# Mutating an antibody against an Lrp family regulator

A loop glutamate, within reach of several antibody residues at once, was the most distinctive feature of the site. It belonged to the target, a DNA-binding Lrp family transcriptional regulator from Phyllobacterium. Nothing here was tested experimentally; all structures and outcomes were model predictions.

Target sequence: MKPVFLQLQCAPGKTYEVAKTLFEREIVSELYSTSGEFDLLAKIYIPEDQDIGKFININVLDIAGIARSLTTLTFTAF

Starting antibody Fv: VH: QVQLVQSGAEVAKPGTSVKLSCKASGYGFYALIIQWVKQRPGQGLEWIGTIYPYNGKTGYAQKFQGKATLTADKSSKTVYMHLSSLASEDSAVYYCARNNLVQPHARGYWGQGTSVTVSS VL: DIVMTQSHLSMSTSLGDPVSITCKASQDISDYVAWYQQKPGQSPRRLIYSNKPSLIGVPDRFTGSGAGTDFTFTISSVQAEDLAVYYCQQFLNNRWTFGGGTKLEIK

The predicted pose of the binder on its target:
């Protein structure tokens, strides 16, 4: 499986609910609240046989309270 | 949100076999690890084996090598346990339980258990 | 296979008293230990995972401690609903071994 990082901007007052839903879906290895433009940073492992955009769309982006997302692909782990 | 639903009770004759199922629901099937556990009436918990349903890899307790066979069907999100050469000592409740590869501290869910009775 | 030994098959205690259940591994398993509660007619419930609560809803009175080969599960103040059999379990390399179980009884 390959890691990607996902930053989420949440609707006002919805960050905890979004984080709880992500945790309960058991799809995040690390999940942090963050300062700045985005509210959450998630590390997500995706099977190598799956489309990354489709995986995120199906497994994350249907959660109520997500306003915007930014996906960062990874290549080499040091 | 992840649930494990096991198949119904089985009654079988000695020397025959049975196939039990454990269906997973919810997200994260790709990261599931399914464990099978035996419990005889009034006795403790006994680990049978592990399956990684997404890739089909398995591992068994030495006692259950040749007795139990674990398989998975990704399309139905179902794991199966085949018990061969049934004997009276195979009469037990069999549980499936789950871990998660990517979120190992995740809630440990157990199925409701399947009763197998081997009667002569 | 790693053997997990619970030396007591049963323990009696009074409501409100602390109780500790011990478990010994046949080899070093670091902190790869879990503790389960099973009530009659129910599936086992994991309470403690690597000495931490398994989920948010586990009451604070349940704790686990130890590393290496010697492990302890403690209920700081026993309540009536804590009547159950308690199992230790090792999970090193995703291979499981359970202890024999310790039945907790209330006087």
């Amino acid at each position: 499986m390959k890691p990607v990082f996902l930053q989420l901007q949440c609707a006002p007052g919805k960050t905890y609910e979004v984080a709880k839903t992500l945790f309960e879906r058991e799809i995040v290895s690390e999940l942090y609240s963050t300062s700045g433009e985005f509210d959450l940073l998630a590390k997500i492992y995706i099977p190598e046989d799956q489309d990354i955009g489709k995986f995120i769309n199906i497994n994350v982006l249907d959660i109520a309270g997500i306003a915007r997302s930014l996906t960062t692909l990874t290549f080499t782990a040091f | 949100q992840v649930q494990l639903v096991q198949s119904g009770a089985e009654v079988a004759k000695p020397g025959t076999s049975v196939k039990l199922s454990c269906k997973a629901s919810g997200y994260g099937f790709y990261a599931l690890i399914i464990q099978w556990v035996k419990q005889r009436p009034g006795q403790g918990l006994e680990w049978i084996g592990t399956i990684y349903p997404y890739n089909g890899k398995t591992g068994y307790a030495q006692k259950f090598q040749g007795k139990a066979t674990l398989t998975a069907d990704k399309s139905s999100k179902t794991v199966y346990m085949h018990l061969s050469s049934l004997a009276s000592e195979d009469s037990a409740v069999y549980y499936c339980a789950r871990n998660n590869l990517v979120q190992p501290h995740a809630r440990g869910y157990w199925g409701q258990g399947t009763s197998v009775t081997v009667s002569s | 296979d790693i053997v997990m030994t619970q030396s007591h098959l049963s323990m009696s205690t009074s409501l409100g008293d602390p109780v500790s259940i011990t478990c010994k591994a046949s080899q070093d398993i670091s902190d790869y230990v879990a503790w389960y509660q099973q009530k009659p007619g129910q599936s086992p419930r994991r309470l403690i995972y690597s000495n931490k609560p398994s989920l948010i809803g586990v009451p604070d009175r349940f704790t686990g401690s130890g590393a290496g080969t010697d492990f302890t599960f403690t209920i700081s103040s026993v309540q009536a609903e804590d009547l159950a059999v308690y199992y230790c379990q090792q999970f090193l390399n995703n291979r499981w071994t359970f202890g024999g179980g310790t039945k907790l009884e209330i006087k």

The prefixes H: and L: mark the heavy and light chains, each numbered sequentially; unprefixed residues are the target's. At the start, CDR-H3 met the glutamate, Glu26, and the surrounding backbone. CDR-H1 reached Arg25, Asn59 and a hydrophobic patch around Ile27, while CDR-H2 lay against Pro47 and Asp49.

## Variant 1: alanine in place of H:Gly28, arginine in place of H:Gln103

In CDR-H1, H:Gly28 grazed Arg25, Glu26 and Ile27. In CDR-H3, H:Gln103 hydrogen-bonded to the backbone of Phe23, Ile27 and Val28. On a quick pass, the pair seemed to hurt predicted binding badly. No reliable pose emerged, perhaps because arginine could not reproduce the glutamine amide's pairing of hydrogen-bond donor and acceptor.

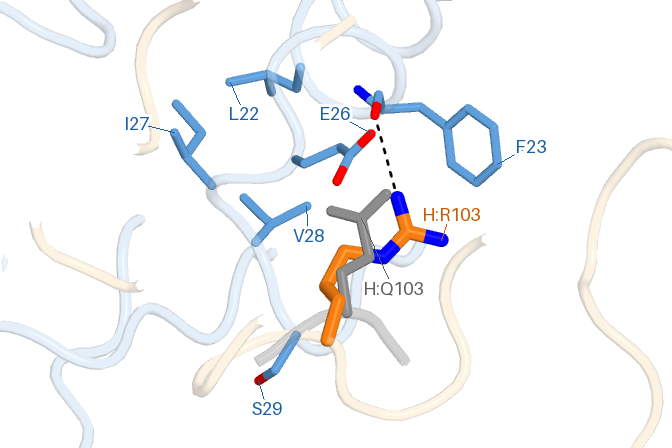
Arginine (new, orange) in place of H:Gln103 (old, gray), with target Phe23, Ile27 and Val28 (blue). Dashes in these pictures mark polar contacts in a single prediction; some don't hold up in repeat predictions, and the text doesn't count them.

## Variant 2: glutamine in place of H:Tyr27, methionine in place of H:Arg98

H:Tyr27 in CDR-H1 rested against Arg25 and Asn59 and hydrogen-bonded to Asp62; H:Arg98 in CDR-H3 formed a salt bridge with Glu26. This variant was predicted to fall far short of the parent sequence. Its placement was uncertain, but uncharged methionine could not have kept the bridge.

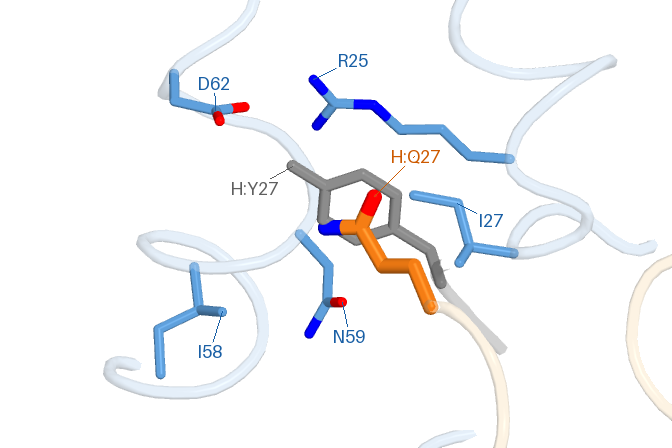
Glutamine in place of H:Tyr27, with Arg25, Asn59 and Asp62.

## Variant 3: arginine in place of H:Gln103, lysine in place of H:Arg107

H:Gln103 held the target backbone, whereas H:Arg107, further along CDR-H3, only brushed Glu26. The mutations sharply weakened modelled binding and left no dependable pose. Suspicion fell on the arginine shared with variant 1, although neither variant isolated it.

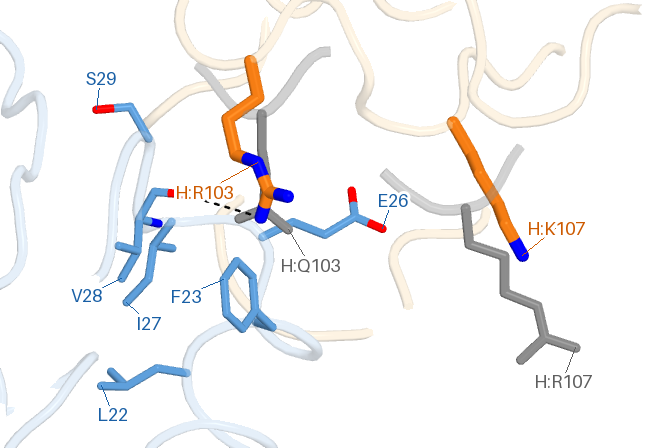
Arginine in place of H:Gln103 and lysine in place of H:Arg107, with Phe23, Glu26 and Val28.

## Variant 4: histidine in place of H:Tyr27, alanine in place of H:Gly28, methionine in place of H:Leu101

H:Tyr27 contacted Arg25, Asn59 and Asp62, H:Gly28 skimmed the Glu26 loop, and H:Leu101 in CDR-H3 touched Met1. With these swaps, the antibody ended up a stronger predicted binder and became the parent sequence.

Histidine kept Arg25 and Asn59 without the Asp62 bond, alanine settled against Glu26, and methionine stayed on Met1. H:Tyr54 traded its Asp49 and Gln50 contacts for Met1, and H:Lys74 gained a salt bridge to Asp49. The alanine methyl may have filled a small gap, but the three contributions could not be separated.

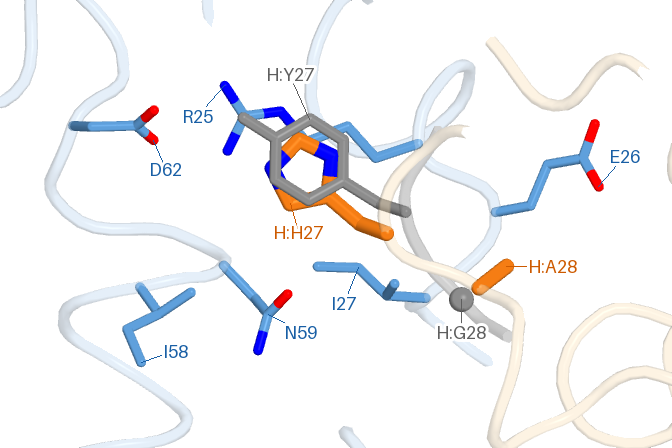
Histidine in place of H:Tyr27 and alanine in place of H:Gly28, with Arg25, Glu26 and Asn59.

## Variant 5: lysine in place of H:Arg98, aspartate in place of L:Ser54

H:Arg98 paired with Glu26, while L:Ser54 in CDR-L2 had no lasting target contact. At first look, the mutations seemed to help computed binding greatly, and both were carried forward.

Lysine preserved the salt bridge, and aspartate stayed clear of the target. Packing was gained between H:Gln1 and Glu24, H:Val2 and Glu26, and H:Gln103 and Val28. Lysine's smaller charged tip possibly let the heavy chain sit closer, though an indirect contribution from aspartate was not excluded.

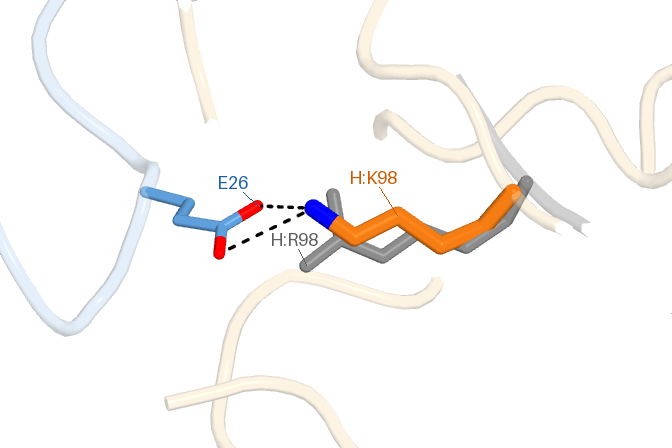
Lysine in place of H:Arg98, with Glu26.

## Variant 6: isoleucine in place of H:Ala28, methionine in place of H:Tyr54

H:Ala28 sat against Glu26, and H:Tyr54 in CDR-H2 covered Met1 and Pro47. In the model, this variant badly underperformed the parent sequence. It could not be placed reliably; branched isoleucine may have crowded the loop, or methionine may have poorly replaced a flat ring.

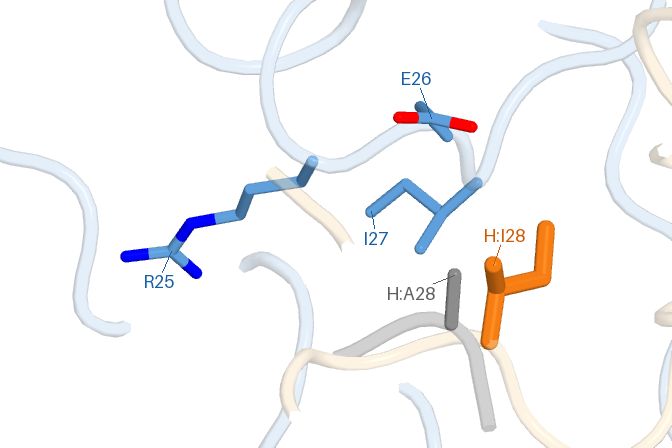
Isoleucine in place of H:Ala28, with Arg25, Glu26 and Ile27.

## Variant 7: proline in place of H:Ala28, histidine in place of H:Tyr54, arginine in place of H:Lys98

H:Ala28 and H:Lys98 both engaged Glu26, and H:Tyr54 touched Met1 and Pro47. The combination greatly weakened predicted binding. Proline and arginine retained Glu26, but histidine found no steady partner. H:Gln1 and H:Val2 lost their packing, and H:His27 left Arg25. Losing those N-terminal contacts as arginine returned supported the idea that lysine allowed a closer fit.

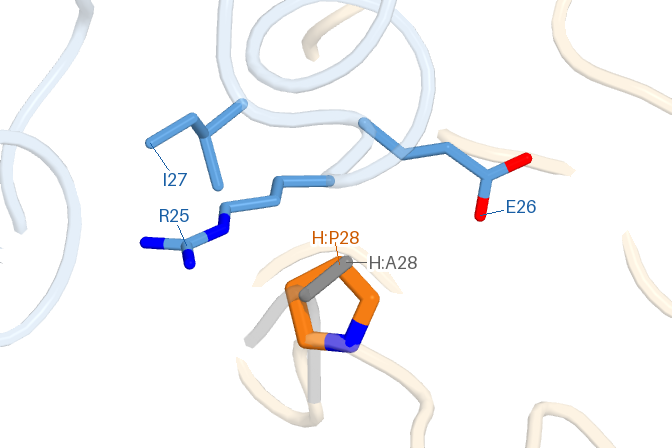
Proline in place of H:Ala28, with Arg25, Glu26 and Ile27.

## Variant 8: leucine in place of H:Tyr54, asparagine in place of H:Lys98, glutamine in place of H:Val102

H:Tyr54 lay over Met1 and Pro47, H:Lys98 bridged to Glu26, and H:Val102 in CDR-H3 contacted Ile27 and Tyr45. The swaps left a much weaker predicted binder, without a trustworthy pose. Removing a charge pair while putting a polar amide against hydrophobic residues was a plausible cause.

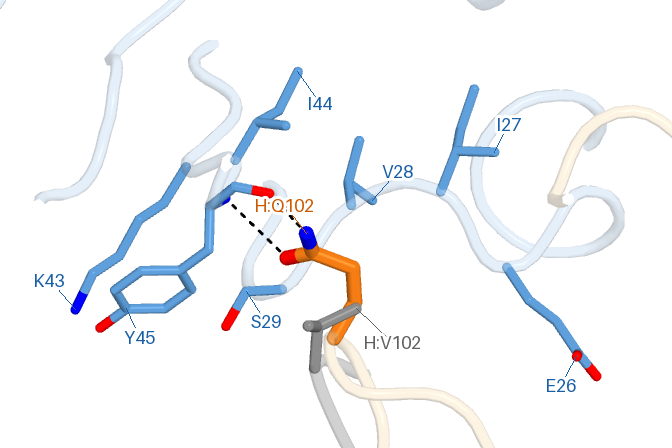
Glutamine in place of H:Val102, with Ile27 and Tyr45.

## Variant 9: valine in place of both H:Tyr54 and H:Gln103

The tyrosine leaned on Met1 and Pro47, and the glutamine bonded to the target backbone. A quick pass suggested that the mutations hurt modelled binding.

H:Val54 made no steady contact, while H:Val103 touched Glu26 and Ile27 without hydrogen bonds. H:His27 gained a hydrogen bond to Arg25, but H:Val2 left Glu26, H:Val102 left Ile27, and the H:Lys74 bridge disappeared. Nonpolar packing apparently did not repay these losses.

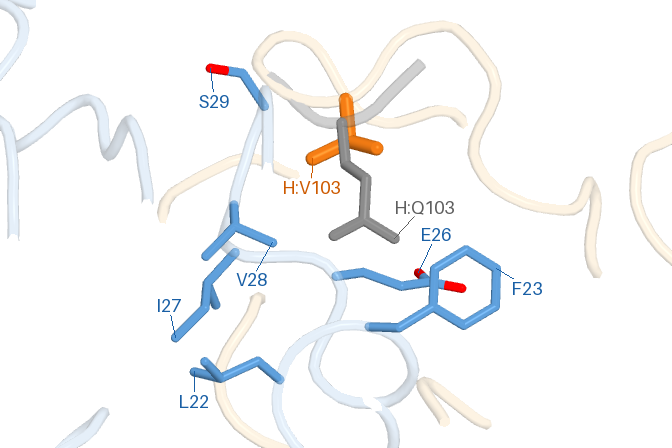
Valine in place of H:Gln103, with Phe23, Glu26 and Ile27.

## Variant 10: threonine in place of H:Val102, lysine in place of H:Gln103

H:Val102 met Ile27 and Tyr45, beside the backbone bonds of H:Gln103. The variant trailed the parent sequence by a wide predicted margin, and its pose was unresolved. Threonine added polarity at a hydrophobic contact, and lysine's charged tip could not accept hydrogen bonds; either might have mattered.

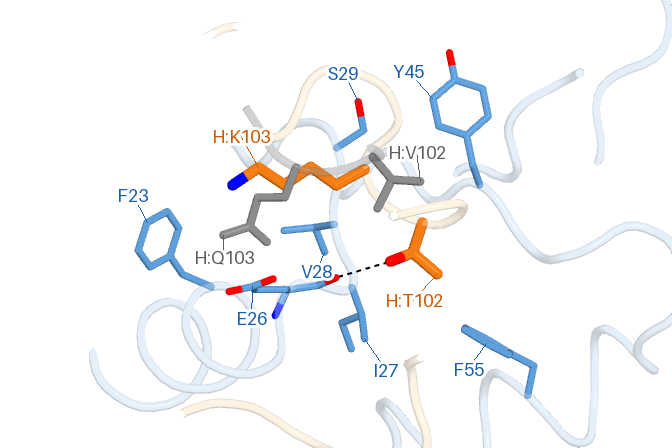
Threonine in place of H:Val102 and lysine in place of H:Gln103, with Ile27, Val28 and Tyr45.

## Variant 11: tryptophan in place of H:Tyr30, tyrosine in place of H:Gln103

H:Tyr30 in CDR-H1 nestled among Met1, Ile27, Pro47 and Phe55 and hydrogen-bonded to the Tyr45 backbone; H:Gln103 held the backbone around Ile27. These mutations severely weakened computed binding.

Tryptophan touched Met1, Tyr45, Pro47 and Phe55, and the new tyrosine reached Phe23 and Ser29, but neither bonded to the backbone. Contacts from H:Lys74 to Asp49, H:Val102 to Ile27 and H:Pro104 to Ser29 also vanished. Extra aromatic surface seemed a poor exchange for well-aligned hydrogen bonds.

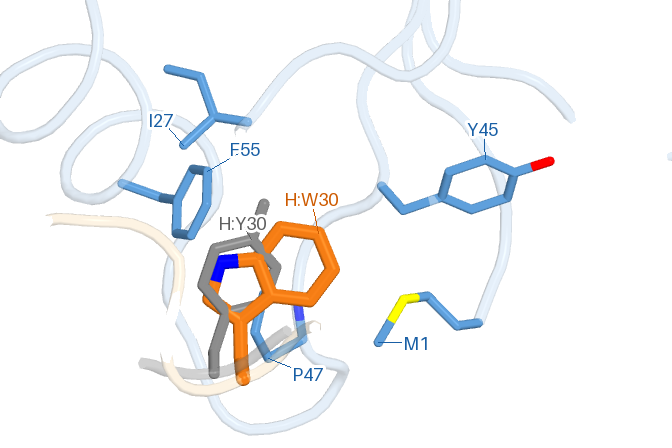
Tryptophan in place of H:Tyr30, with Met1, Tyr45, Pro47 and Phe55.

## Variant 12: isoleucine in place of H:Ala28, valine in place of H:Gln103

Both original residues touched Glu26, and the glutamine added its backbone bonds. With the two branched side chains, the antibody ended up a far weaker predicted binder. No convincing pose was found. Since variant 9 had kept a pose with the same valine, crowding by isoleucine looked a likely contributor.

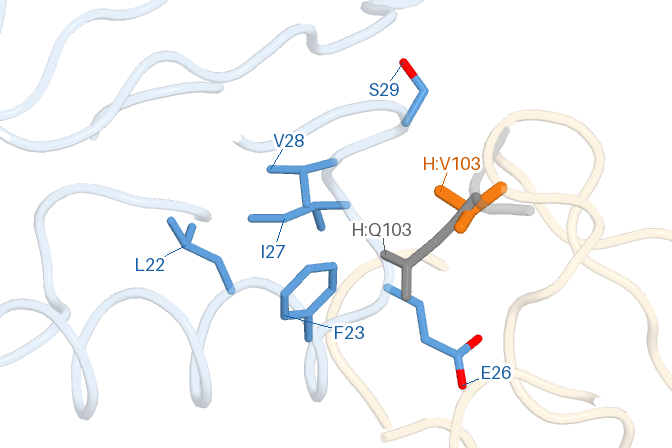
Valine in place of H:Gln103, with Glu26, Ile27 and Val28.

## Variant 13: asparagine in place of H:Tyr30, glycine in place of H:Lys98, tryptophan in place of L:Leu55

H:Tyr30 covered the hydrophobic patch, H:Lys98 paired with Glu26, and L:Leu55 in CDR-L2 touched Phe23. On first inspection, the set seemed very damaging to predicted binding. The model settled on no firm pose, plausibly because the ring and the salt bridge went together; tryptophan's share was unknown.

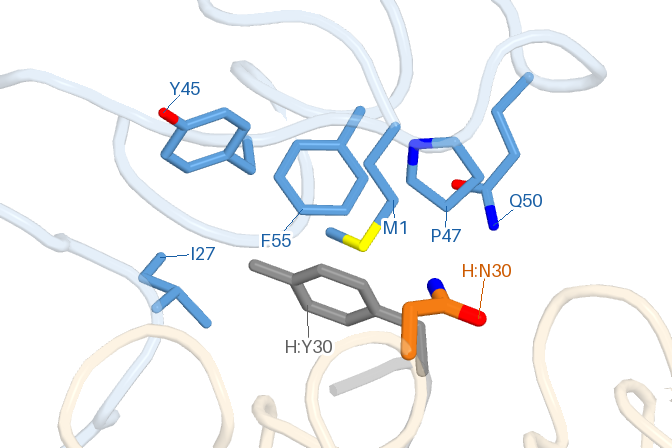
Asparagine in place of H:Tyr30, with Ile27, Pro47 and Phe55.

## Variant 14: arginine in place of H:Tyr54, lysine in place of H:Asn100, valine in place of L:Leu55

H:Tyr54 contacted Met1 and Pro47, H:Asn100 in CDR-H3 hydrogen-bonded to the Glu26 backbone, and L:Leu55 met Phe23. This binder was computed to perform far below the parent sequence.

It adopted a different pose. Arginine bridged to Asp62 and bonded to the Ile58 backbone, but approached the like-charged Arg25. Lysine lay against Phe23, and valine had no stable contact. The new interactions probably could not compensate for the original fit.

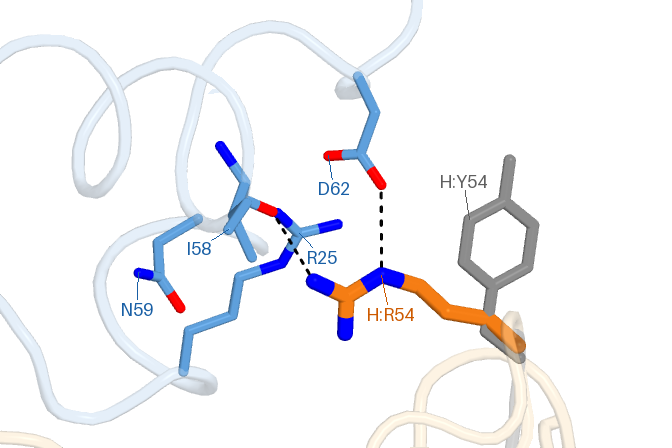
Arginine in place of H:Tyr54, with Arg25, Ile58 and Asp62, the old binder overlaid on the new pose.

## Variant 15: threonine in place of H:Pro53, asparagine in place of L:Leu55

H:Pro53 in CDR-H2 had no persistent target contact, and L:Leu55 rested on Phe23. The mutations improved predicted binding and entered the parent sequence. Threonine still made no steady contact and asparagine only grazed Phe23, so the contacts did not explain the gain.

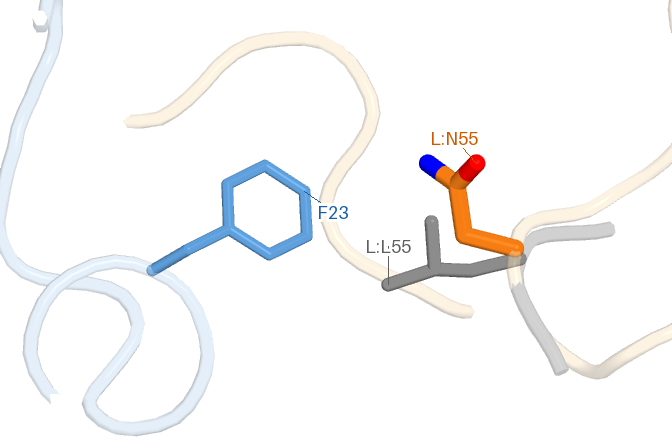
Asparagine in place of L:Leu55, with Phe23.

## Variant 16: isoleucine in place of H:His27, phenylalanine in place of H:Ala28, leucine in place of H:Asn100

H:His27 touched Arg25 and now hydrogen-bonded to Asn59, while H:Ala28 and H:Asn100 engaged Glu26. Swapping in these hydrophobic residues gave a much weaker modelled binder with no credible pose. Lost side-chain hydrogen bonds and phenylalanine's bulk were both possible causes.

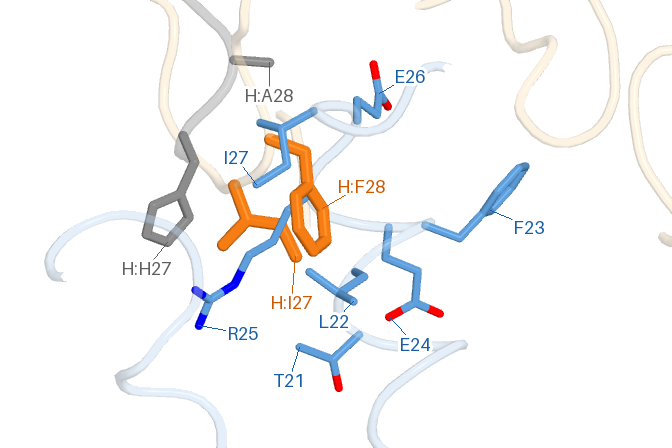
Isoleucine in place of H:His27 and phenylalanine in place of H:Ala28, overlaid on the earlier pose, with Arg25 and Glu26.

## Variant 17: glutamine in place of H:His27, alanine in place of H:Tyr30, tyrosine in place of H:Asn100

H:His27 met Arg25 and Asn59, H:Tyr30 occupied the hydrophobic patch, and H:Asn100 held the Glu26 backbone. A quick pass indicated a steep loss of predicted binding. The pose was indeterminate; alanine probably left the patch uncovered, and tyrosine may have been too large for asparagine's position.

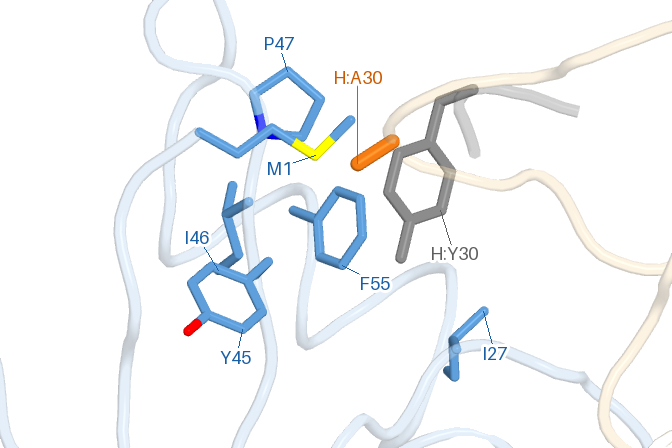
Alanine in place of H:Tyr30, overlaid on the earlier pose, with Met1, Ile27, Pro47 and Phe55.

## The resulting design

Variant 15 was the best overall, with far better predicted binding than the start. It carried H:His27, H:Ala28 and H:Met101 from variant 4, H:Lys98 and L:Asp54 from variant 5, and its own H:Thr53 and L:Asn55.

Final sequence: VH: QVQLVQSGAEVAKPGTSVKLSCKASGHAFYALIIQWVKQRPGQGLEWIGTIYTYNGKTGYAQKFQGKATLTADKSSKTVYMHLSSLASEDSAVYYCAKNNMVQPHARGYWGQGTSVTVSS VL: DIVMTQSHLSMSTSLGDPVSITCKASQDISDYVAWYQQKPGQSPRRLIYSNKPDNIGVPDRFTGSGAGTDFTFTISSVQAEDLAVYYCQQFLNNRWTFGGGTKLEIK

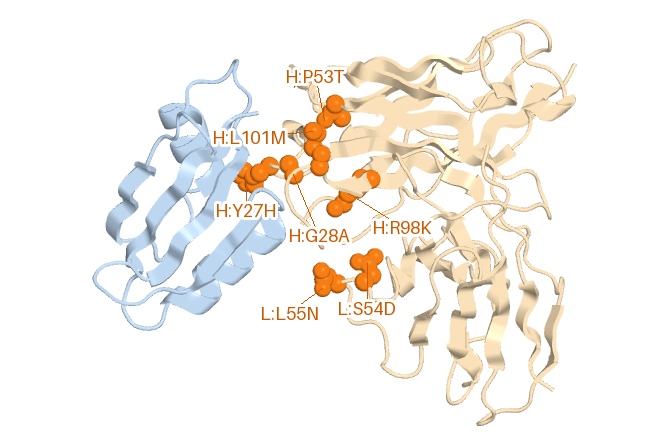
The final complex, with the target pale blue, the binder pale orange and side chains differing from the start as orange spheres.

## What the target wanted

The predictions favored a heavy chain fitted closely around Glu26: a positive charge at H:98, preferably lysine, a small alanine at H:28, and asparagine at H:100 to bond to the backbone. They also favored glutamine at H:103, hydrogen-bonded to the backbone of Phe23, Ile27 and Val28.

Across the hydrophobic surface of Met1, Ile27, Pro47 and Phe55, the preferred cover was tyrosine at H:30 and H:54, with nonpolar side chains at H:101 and H:102. Histidine at H:27 suited Arg25 and Asn59, and the light chain needed little direct contact.

The predictions argued against bulk at H:28, a neutral H:98, larger residues at H:100, polarity at H:102, and replacing H:Gln103 or either tyrosine. Because every variant combined mutations, each of these preferences remained an inference.